User: The target is an HPt domain-containing protein from unclassified Candidatus Omnitrophota.

Target sequence: MENKKLLVDLAQNSSSLHITPQIYLRILQKAIDQTSQDIKDMESALPISDYPKVQTITHKLIGDYENLRITMLSSLARQMNVMVKAQQDTEKIVLLLNDFVTYFEQLRQFVAKSKTT

Starting minibinder sequence: MKSLEEKIEQLFEKIKRKGNLDDEDLRAFAEGKYKTKDEYIWFLLRNPDELIEKGVISPKELNRIFEAILS

Backbone model:
């Protein structure tokens, strides 16, 4: 298991989107709130093998985090999406979801710290 | 002073006139399928480089739209 640190370059990400860092952080917070629910929905869907729901959610998450330039999260969402489309090993999908949640929590902490400083 | 809805409509008229925005998202938007502020946010973030490069929107206009949506 590699070192699980999420690196977010606020200046680079907002500049690449042609928006201010303040606007980027506000959009990122909206995404975080939506992703919190998406994680809960996937945690509920996986035990009952509701793969269409997981597929829909992971497809959305790929786009969300590619648009926000947070490639660790979009990459994990893409890996989950590929596996659920192939109807592969639920245990591996759950492990990927756990990794996603680990990095997502670091993103949440990053945004919370950016607001207080 | 233009309302947020008027600013968004003008943006999408510019997008339609450029002609290379015939993808499903733009068609869905032109047909009124994108109606929430969140849907507009994600649409604008999808390809901001392309929209700016083609002259559809400037960075200044993009930031003003987001300020209005997020207020």
């Amino acid at each position: 298991m590699e070192n699980k640190k999420l690196l977010v370059d606020l200046a680079q990400n907002s500049s690449s989107l042609h928006i201010t860092p303040q606007i980027y952080l506000r959009i990122l917070q909206k995404a975080i709130d939506q992703t919190s629910q998406d994680i809960k929905d996937m945690e509920s869907a996986l035990p009952i093998s509701d793969y269409p729901k997981v597929q829909t959610i992971t497809h959305k998450l790929i786009g969300d985090y590619e648009n926000l330039r947070i490639t660790m999260l979009s990459s994990l969402a893409r890996q989950m999406n590929v596996m659920v489309k192939a109807q592969q090993d639920t245990e591996k999908i759950v492990l990927l979801l756990n990794d996603f949640v680990t990095y997502f929590e670091q993103l949440r902490q990053f945004v919370a710290k950016s607001k207080t400083t | 002073m233009k309302s947020l809805e008027e600013k968004i409509e003008q943006l999408f008229e510019k997008i339609k006139r450029k002609g290379n925005l015939d993808d499903e998202d733009l068609r869905a938007f032109a047909e009124g399928k994108y109606k929430t502020k969140d849907e507009y946010i994600w649409f604008l973030l999808r390809n901001p480089d392309e929209l700016i490069e083609k002259g559809v929107i400037s960075p200044k206009e993009l930031n003003r739209i987001f300020e209005a949506i997020l207020s």

Reply: None of the binders here has been made or tested, so every structure and every effect on binding is a prediction.

User: What does P48Q do to the starting binder?

Reply: It is predicted to boost binding greatly. P48, in the binder's third helix, lies against the target's L17 and H18. Glutamine keeps the L17 contact, and the binder's neighboring D49 gains a salt bridge to the target's R69. Proline cannot donate a backbone hydrogen bond, so replacing it may also steady the helix. This candidate becomes the parent sequence.

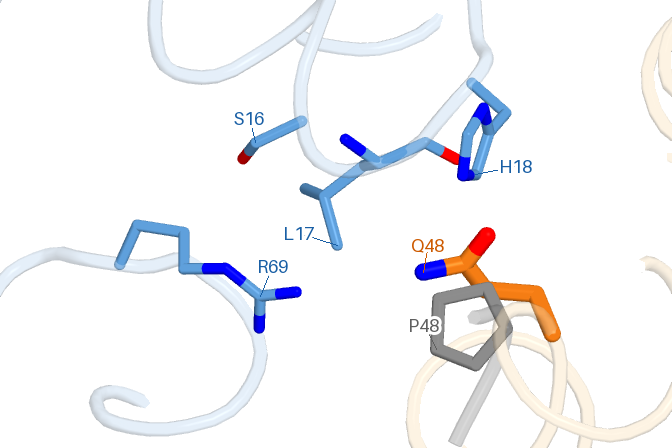
P48Q near the target's L17, H18 and R69, with the old side chain gray, the new one orange and target residues blue. Throughout, dashed lines are the polar contacts of just the one model drawn; some don't hold up in repeat predictions, and the text doesn't count them.

User: What about Q48K+D49E on top of that?

Reply: Predicted affinity falls, so the parent sequence stays. K48 still meets the target's L17 but puts a positive charge near its R69, which may be repulsive. E49 keeps the bridge to R69 but lacks aspartate's hydrogen bond to the target's H18, and the binder's L45 loses touch with L17. Either edit could be responsible.

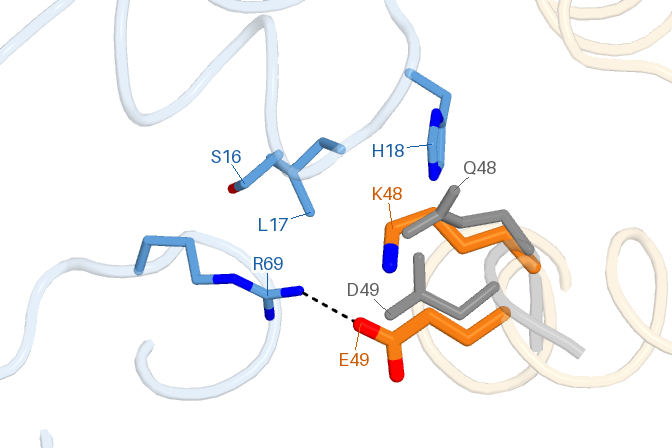
Q48K+D49E with the target's S16, L17, H18 and R69.

User: How does L45Q+N63M fare?

Reply: It ranks far lower and is dropped. In the parent sequence, L45 in the third helix rests on the target's L17 and I27, while N63 in the fourth hydrogen-bonds to the backbone of the target's H18 and T20. The edits make a hydrophobic contact polar and remove a hydrogen-bonding amide. Both could hurt, but the candidate has no reliable binding mode to inspect.

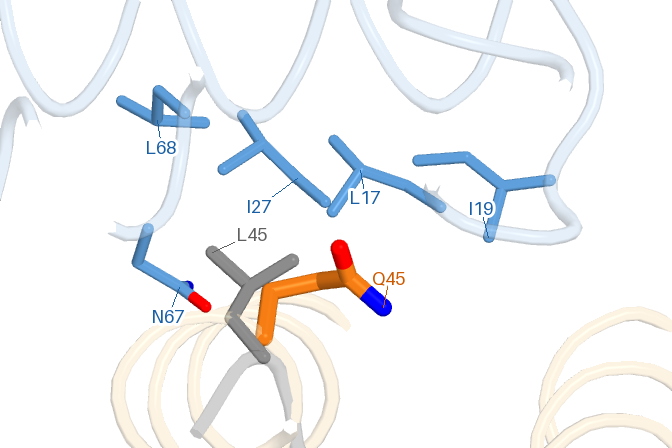
L45Q with the target's L17, I27, N67 and L68.

User: And L62H?

Reply: Predicted binding is sharply reduced. L62, in the fourth helix, sits against the target's loop residues H18 and I19. Histidine keeps H18 and adds a hydrogen bond to the target's L17 backbone, but gives up I19. The binder's N63 also loses its bond to H18 and its contact with the target's I23. The new bond apparently cannot make up for the disturbed fit, and L62 stays.

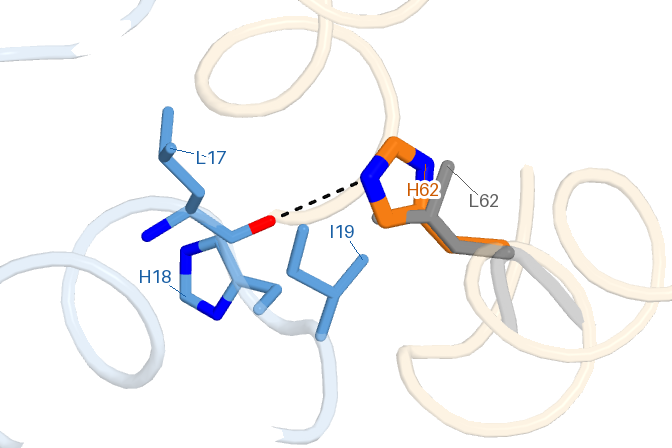
L62H with the target's L17, H18 and I19.

User: What happens with R46L?

Reply: It is predicted to be very harmful and is left out. Arginine and leucine at this third-helix position both just graze the target's N67. The binder's D49 loses its salt bridge to the target's R69, but the contacts offer little else to explain so large an effect.

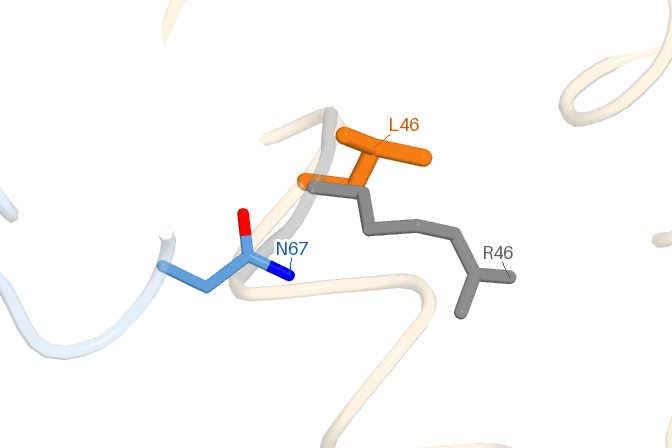
R46L beside the target's N67.

User: How does W42A+P59V compare?

Reply: It ranks higher and becomes the parent sequence. W42, in the third helix, covers the target's A31, D64 and L68, whereas alanine only brushes its N67. In the fourth helix, V59 settles against the target's H18, which proline hardly reaches. The binder's L45 also gains contact with N67, and its Q48 hydrogen-bonds to H18.

Removing the bulky ring may let the binder seat better, or valine may improve the fit at the loop; the pair cannot be separated. The bridge from the binder's D49 to the target's R69 disappears here too, so it seems dispensable.

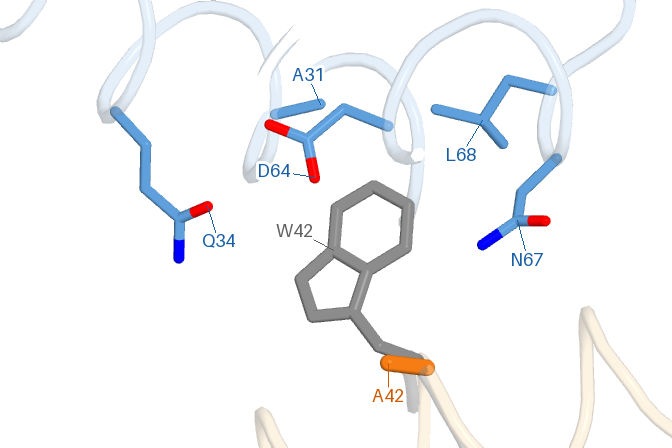
W42A with the target's A31, D64, N67 and L68.

User: What does A42L+L45F do?

Reply: Predicted affinity falls steeply, and neither edit is kept. The parent's L45 now nestles among the target's L17, I27, N67 and L68. An aromatic ring there, with a larger residue one helical turn away, may crowd the site, though the modelled complex is too uncertain to show that.

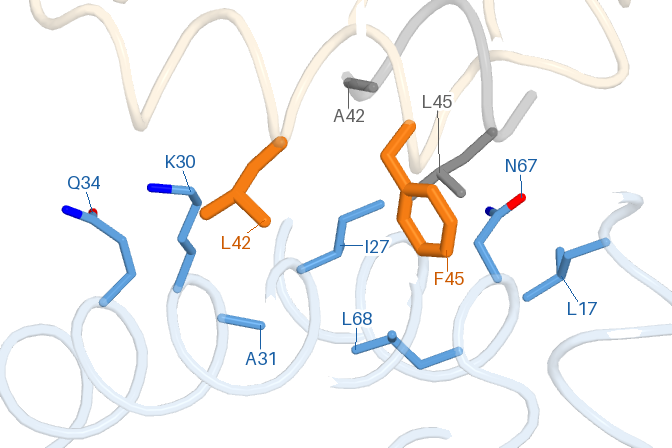
A42L+L45F with the target's L17, I27, A31, N67 and L68.

User: And L45I by itself?

Reply: It is predicted to diminish binding greatly. Isoleucine still touches the target's L17, I27 and N67 but misses L68, and the binder's L70 loses contact with I27. Isoleucine is as large and as hydrophobic as leucine but branches closer to the backbone, which suggests that shape matters here. L45 stays.

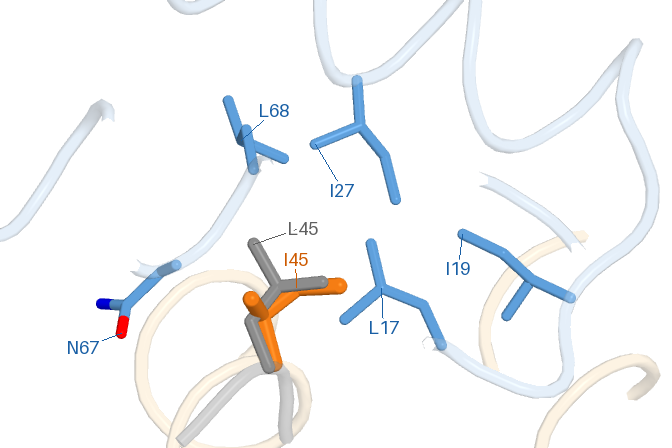
L45I with the target's L17, I27, N67 and L68.

User: What is the effect of L62M?

Reply: The candidate ranks far lower and is set aside. Like histidine, methionine keeps the target's H18 and loses I19. Since both a polar and a hydrophobic replacement fare badly, leucine's branched tip probably matters for reaching both loop residues.

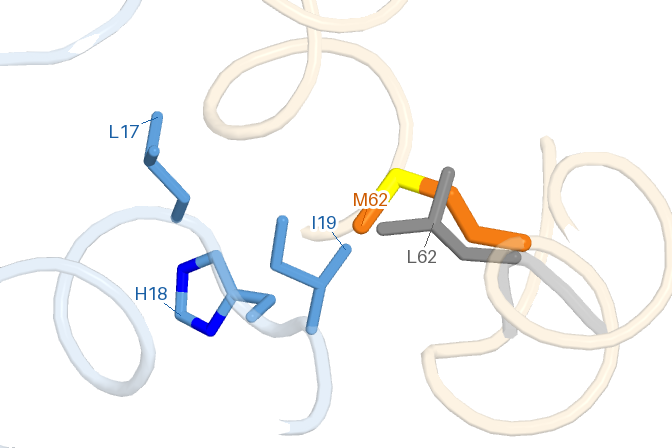
L62M with the target's L17, H18 and I19.

User: What about L70E?

Reply: Predicted binding is much reduced, so L70 remains. Near the end of the fourth helix, this leucine lies on the target's R26 and I27, and its backbone hydrogen-bonds to R26. Glutamate could in principle pair with arginine, but no dependable placement of the binder emerges. Losing the hydrophobic cover over I27 is a plausible cause.

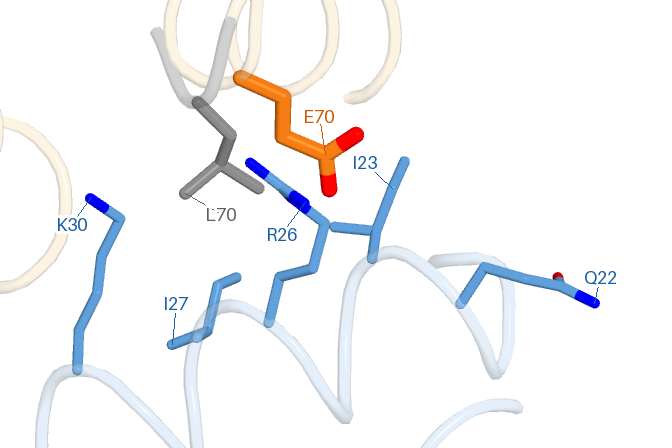
L70E with the target's I23, R26, I27 and K30.

User: How does N63Q do?

Reply: It is predicted to be very harmful and is rejected. Glutamine keeps the contacts with the target's I19 and I23 and the bond to its H18 backbone, but loses the bond to T20. The binder's Q48 also loses its hydrogen bond to H18. The amide is the same but reaches one carbon farther, so asparagine's length seems to match this loop.

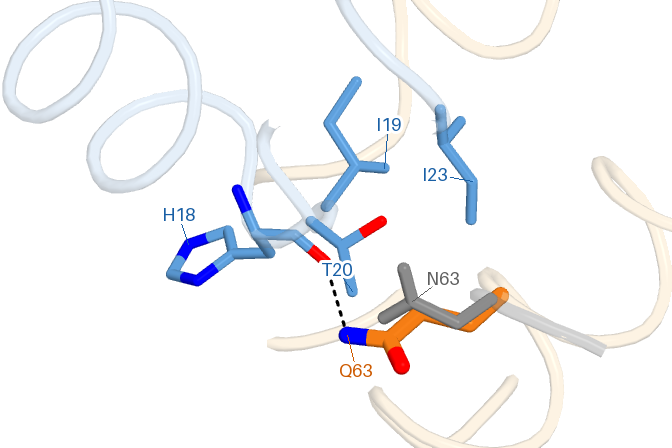
N63Q with the target's H18, I19, T20 and I23.

User: And D38S+L45R?

Reply: Predicted affinity falls sharply, leaving the parent sequence in place. D38, in the third helix, forms a salt bridge with the target's K30 and a hydrogen bond with its Q34. Serine removes that negative charge, while R45 brings a positive one to a largely hydrophobic patch. Either could be costly, and the candidate's own contacts cannot be modelled reliably.

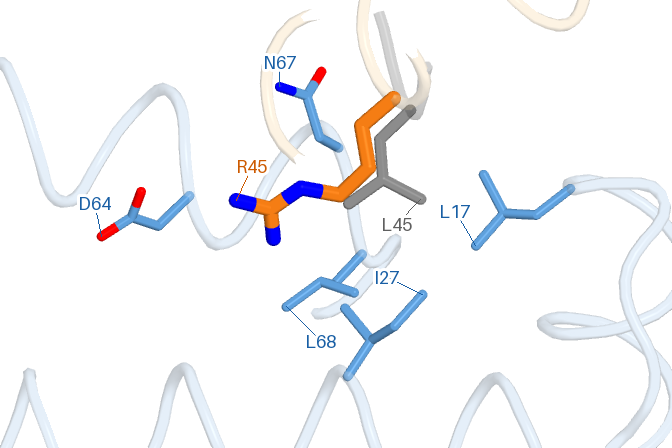
L45R with the target's L17, I27, N67 and L68.

User: What does L45I+F66W give?

Reply: It ranks far lower, with no trustworthy docking, and is discarded. F66, in the fourth helix, lies across the target's I19, I23 and I27. Tryptophan may be too large for that hydrophobic surface, but L45I alone is already predicted to be very harmful, so this says little about F66W.

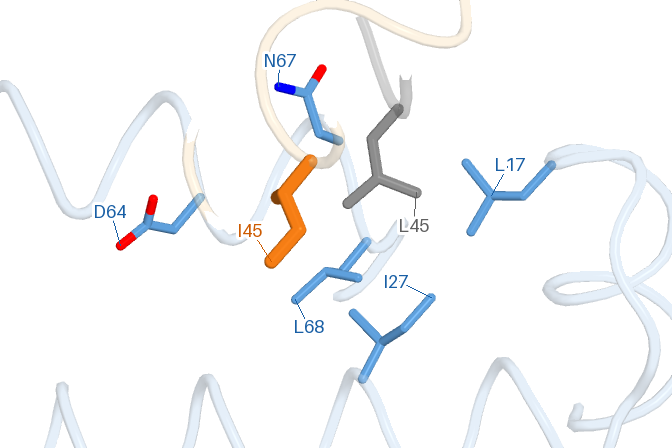
L45I with the target's L17, I27, D64 and L68.

User: How about L45D+E67V?

Reply: The pair is predicted to diminish binding severely and is not kept. Aspartate would put a short, charged side chain among the target's L17, I27 and L68. In the fourth helix, the parent's E67 touches the target's I23 and forms a salt bridge with its R26, which valine cannot do. Both are only possible causes, as the binder's position is unresolved.

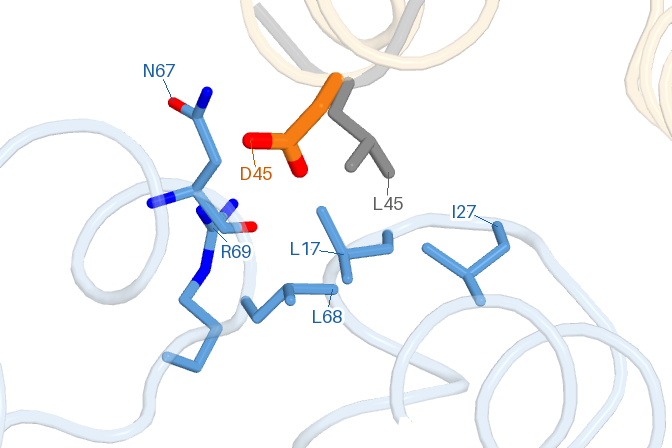
L45D, with the candidate laid onto the parent's pose, near the target's L17, I27, N67 and L68.

User: What happens with D38E+L70F?

Reply: Predicted binding is greatly reduced, and the parent sequence stands. E38 keeps the bridge to the target's K30 and rests against it, but loses the bond to Q34. F70 retains leucine's contacts and also reaches K30. Meanwhile, the binder's N63 comes away from the target's I19, and its E67 from I23. The larger side chains may nudge the fourth helix out of place, though neither can be singled out.

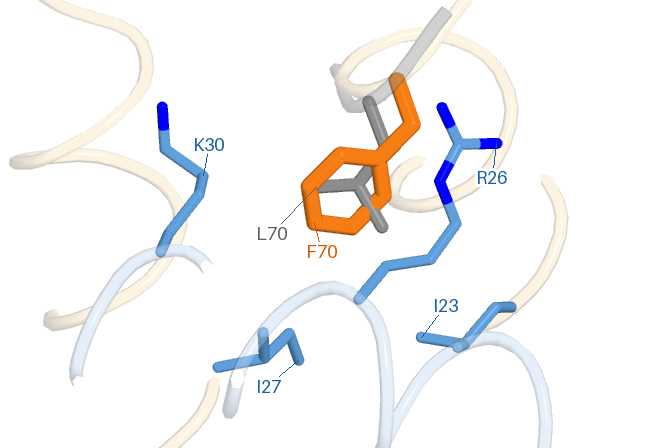
L70F with the target's I23, R26, I27 and K30.

User: And D38A+L45F?

Reply: It ranks far lower and is dropped. Alanine can make neither of aspartate's polar links to the target's K30 and Q34, and phenylalanine may overfill leucine's site. As with the earlier candidate carrying F45, there is no credible bound arrangement, and the second edit prevents blaming the ring alone.

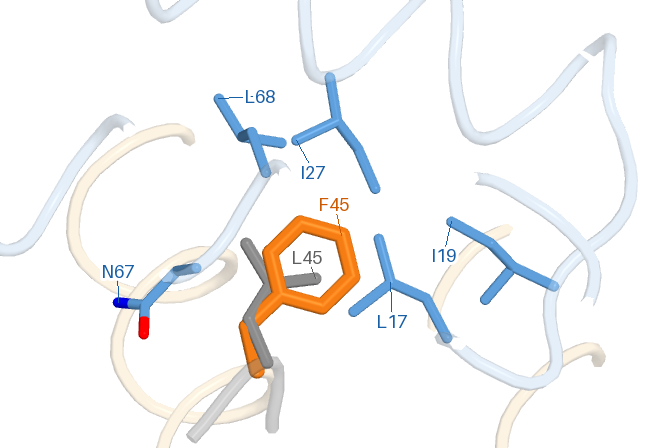
L45F with the target's L17, I27, N67 and L68.

User: What is the effect of I52Y+E67N?

Reply: Predicted affinity falls a long way, so neither edit carries forward. At position 52 in the third helix, tyrosine contacts the target's H18 just as isoleucine does. Asparagine at binder position 67 still touches the target's I23, but trades the salt bridge with R26 for a hydrogen bond. The lost charge pairing may matter, although a poorer fit by tyrosine cannot be excluded.

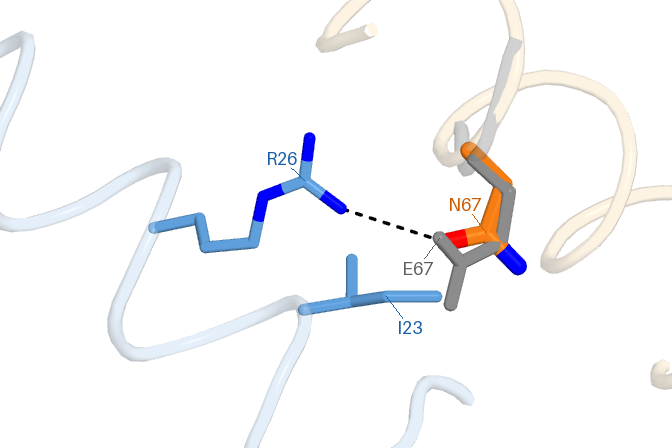
E67N with the target's I23 and R26.

User: How does A42E+Q48M fare?

Reply: It is predicted to be very harmful and is left out. E42 gains a hydrogen bond to the target's N67. M48 stays against the target's L17 but cannot replace glutamine's hydrogen bond to H18, and the binder's L45 loses L17. Together, the edits appear to loosen the hold on that end of the site.

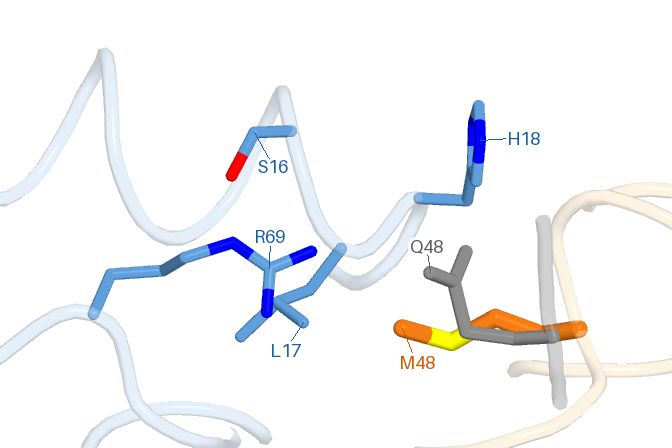
Q48M with the target's S16, L17, H18 and R69.

User: What about Q48W+N63W?

Reply: It ranks far lower and is not adopted. In the parent sequence, Q48 hydrogen-bonds to the target's H18, and N63 to the backbone of H18 and T20. Bulky rings probably cannot reproduce those bonds and may crowd the loop, but the prediction gives no clear binding geometry to check.

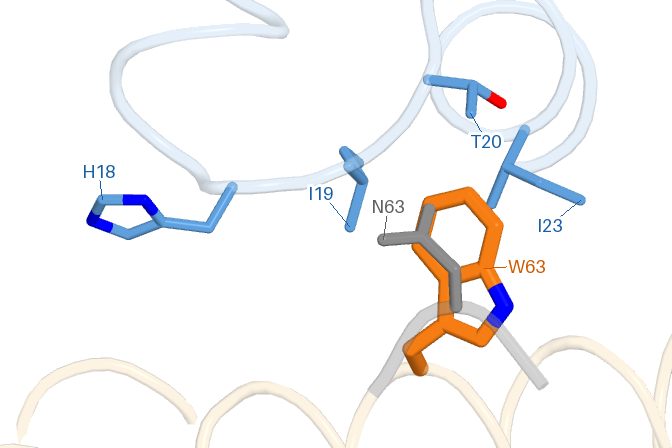
N63W with the target's H18, I19, T20 and I23.

User: Which design is best overall, and what does this target want from a binder?

Reply: The best is W42A+P48Q+P59V, which ranks far higher than the start and has a confidently predicted interface.

Its sequence is: MKSLEEKIEQLFEKIKRKGNLDDEDLRAFAEGKYKTKDEYIAFLLRNQDELIEKGVISVKELNRIFEAILS

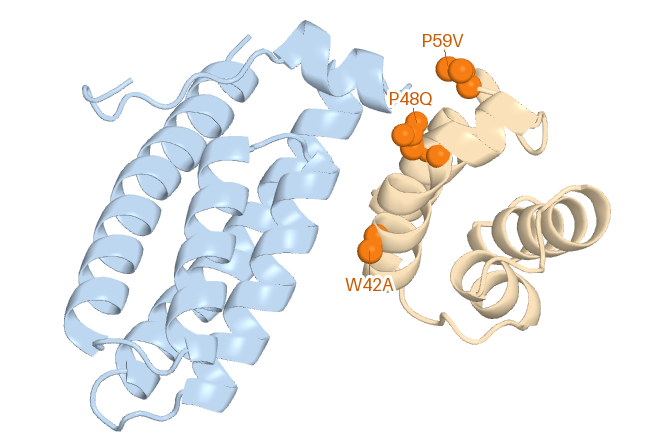
The whole final complex, with the target pale blue, the binder pale orange and the side chains that differ from the start as orange spheres.

The predictions favor a closely fitted hydrophobic center, with the binder's I41, L45, L62, F66 and L70 covering the target's L17, I19, I23, I27 and L68. Single edits support leucine at 45, 62 and 70, asparagine at 63 for bonding to the target's loop backbone, and glutamine over proline at 48. They also support keeping R46, for unclear reasons.

Evidence from paired edits is less direct. It favors a small residue at 42 together with valine at 59, which joins I52 against the target's H18. It also suggests keeping the acidic D38 and E67 opposite the target's K30 and R26.

The predictions argue against charge or extra bulk in the hydrophobic center, and possibly against a positive charge near the target's R69. Even conservative swaps at binder positions 45, 62 and 63 are disfavored, so side-chain shape and length appear to matter as much as chemical class.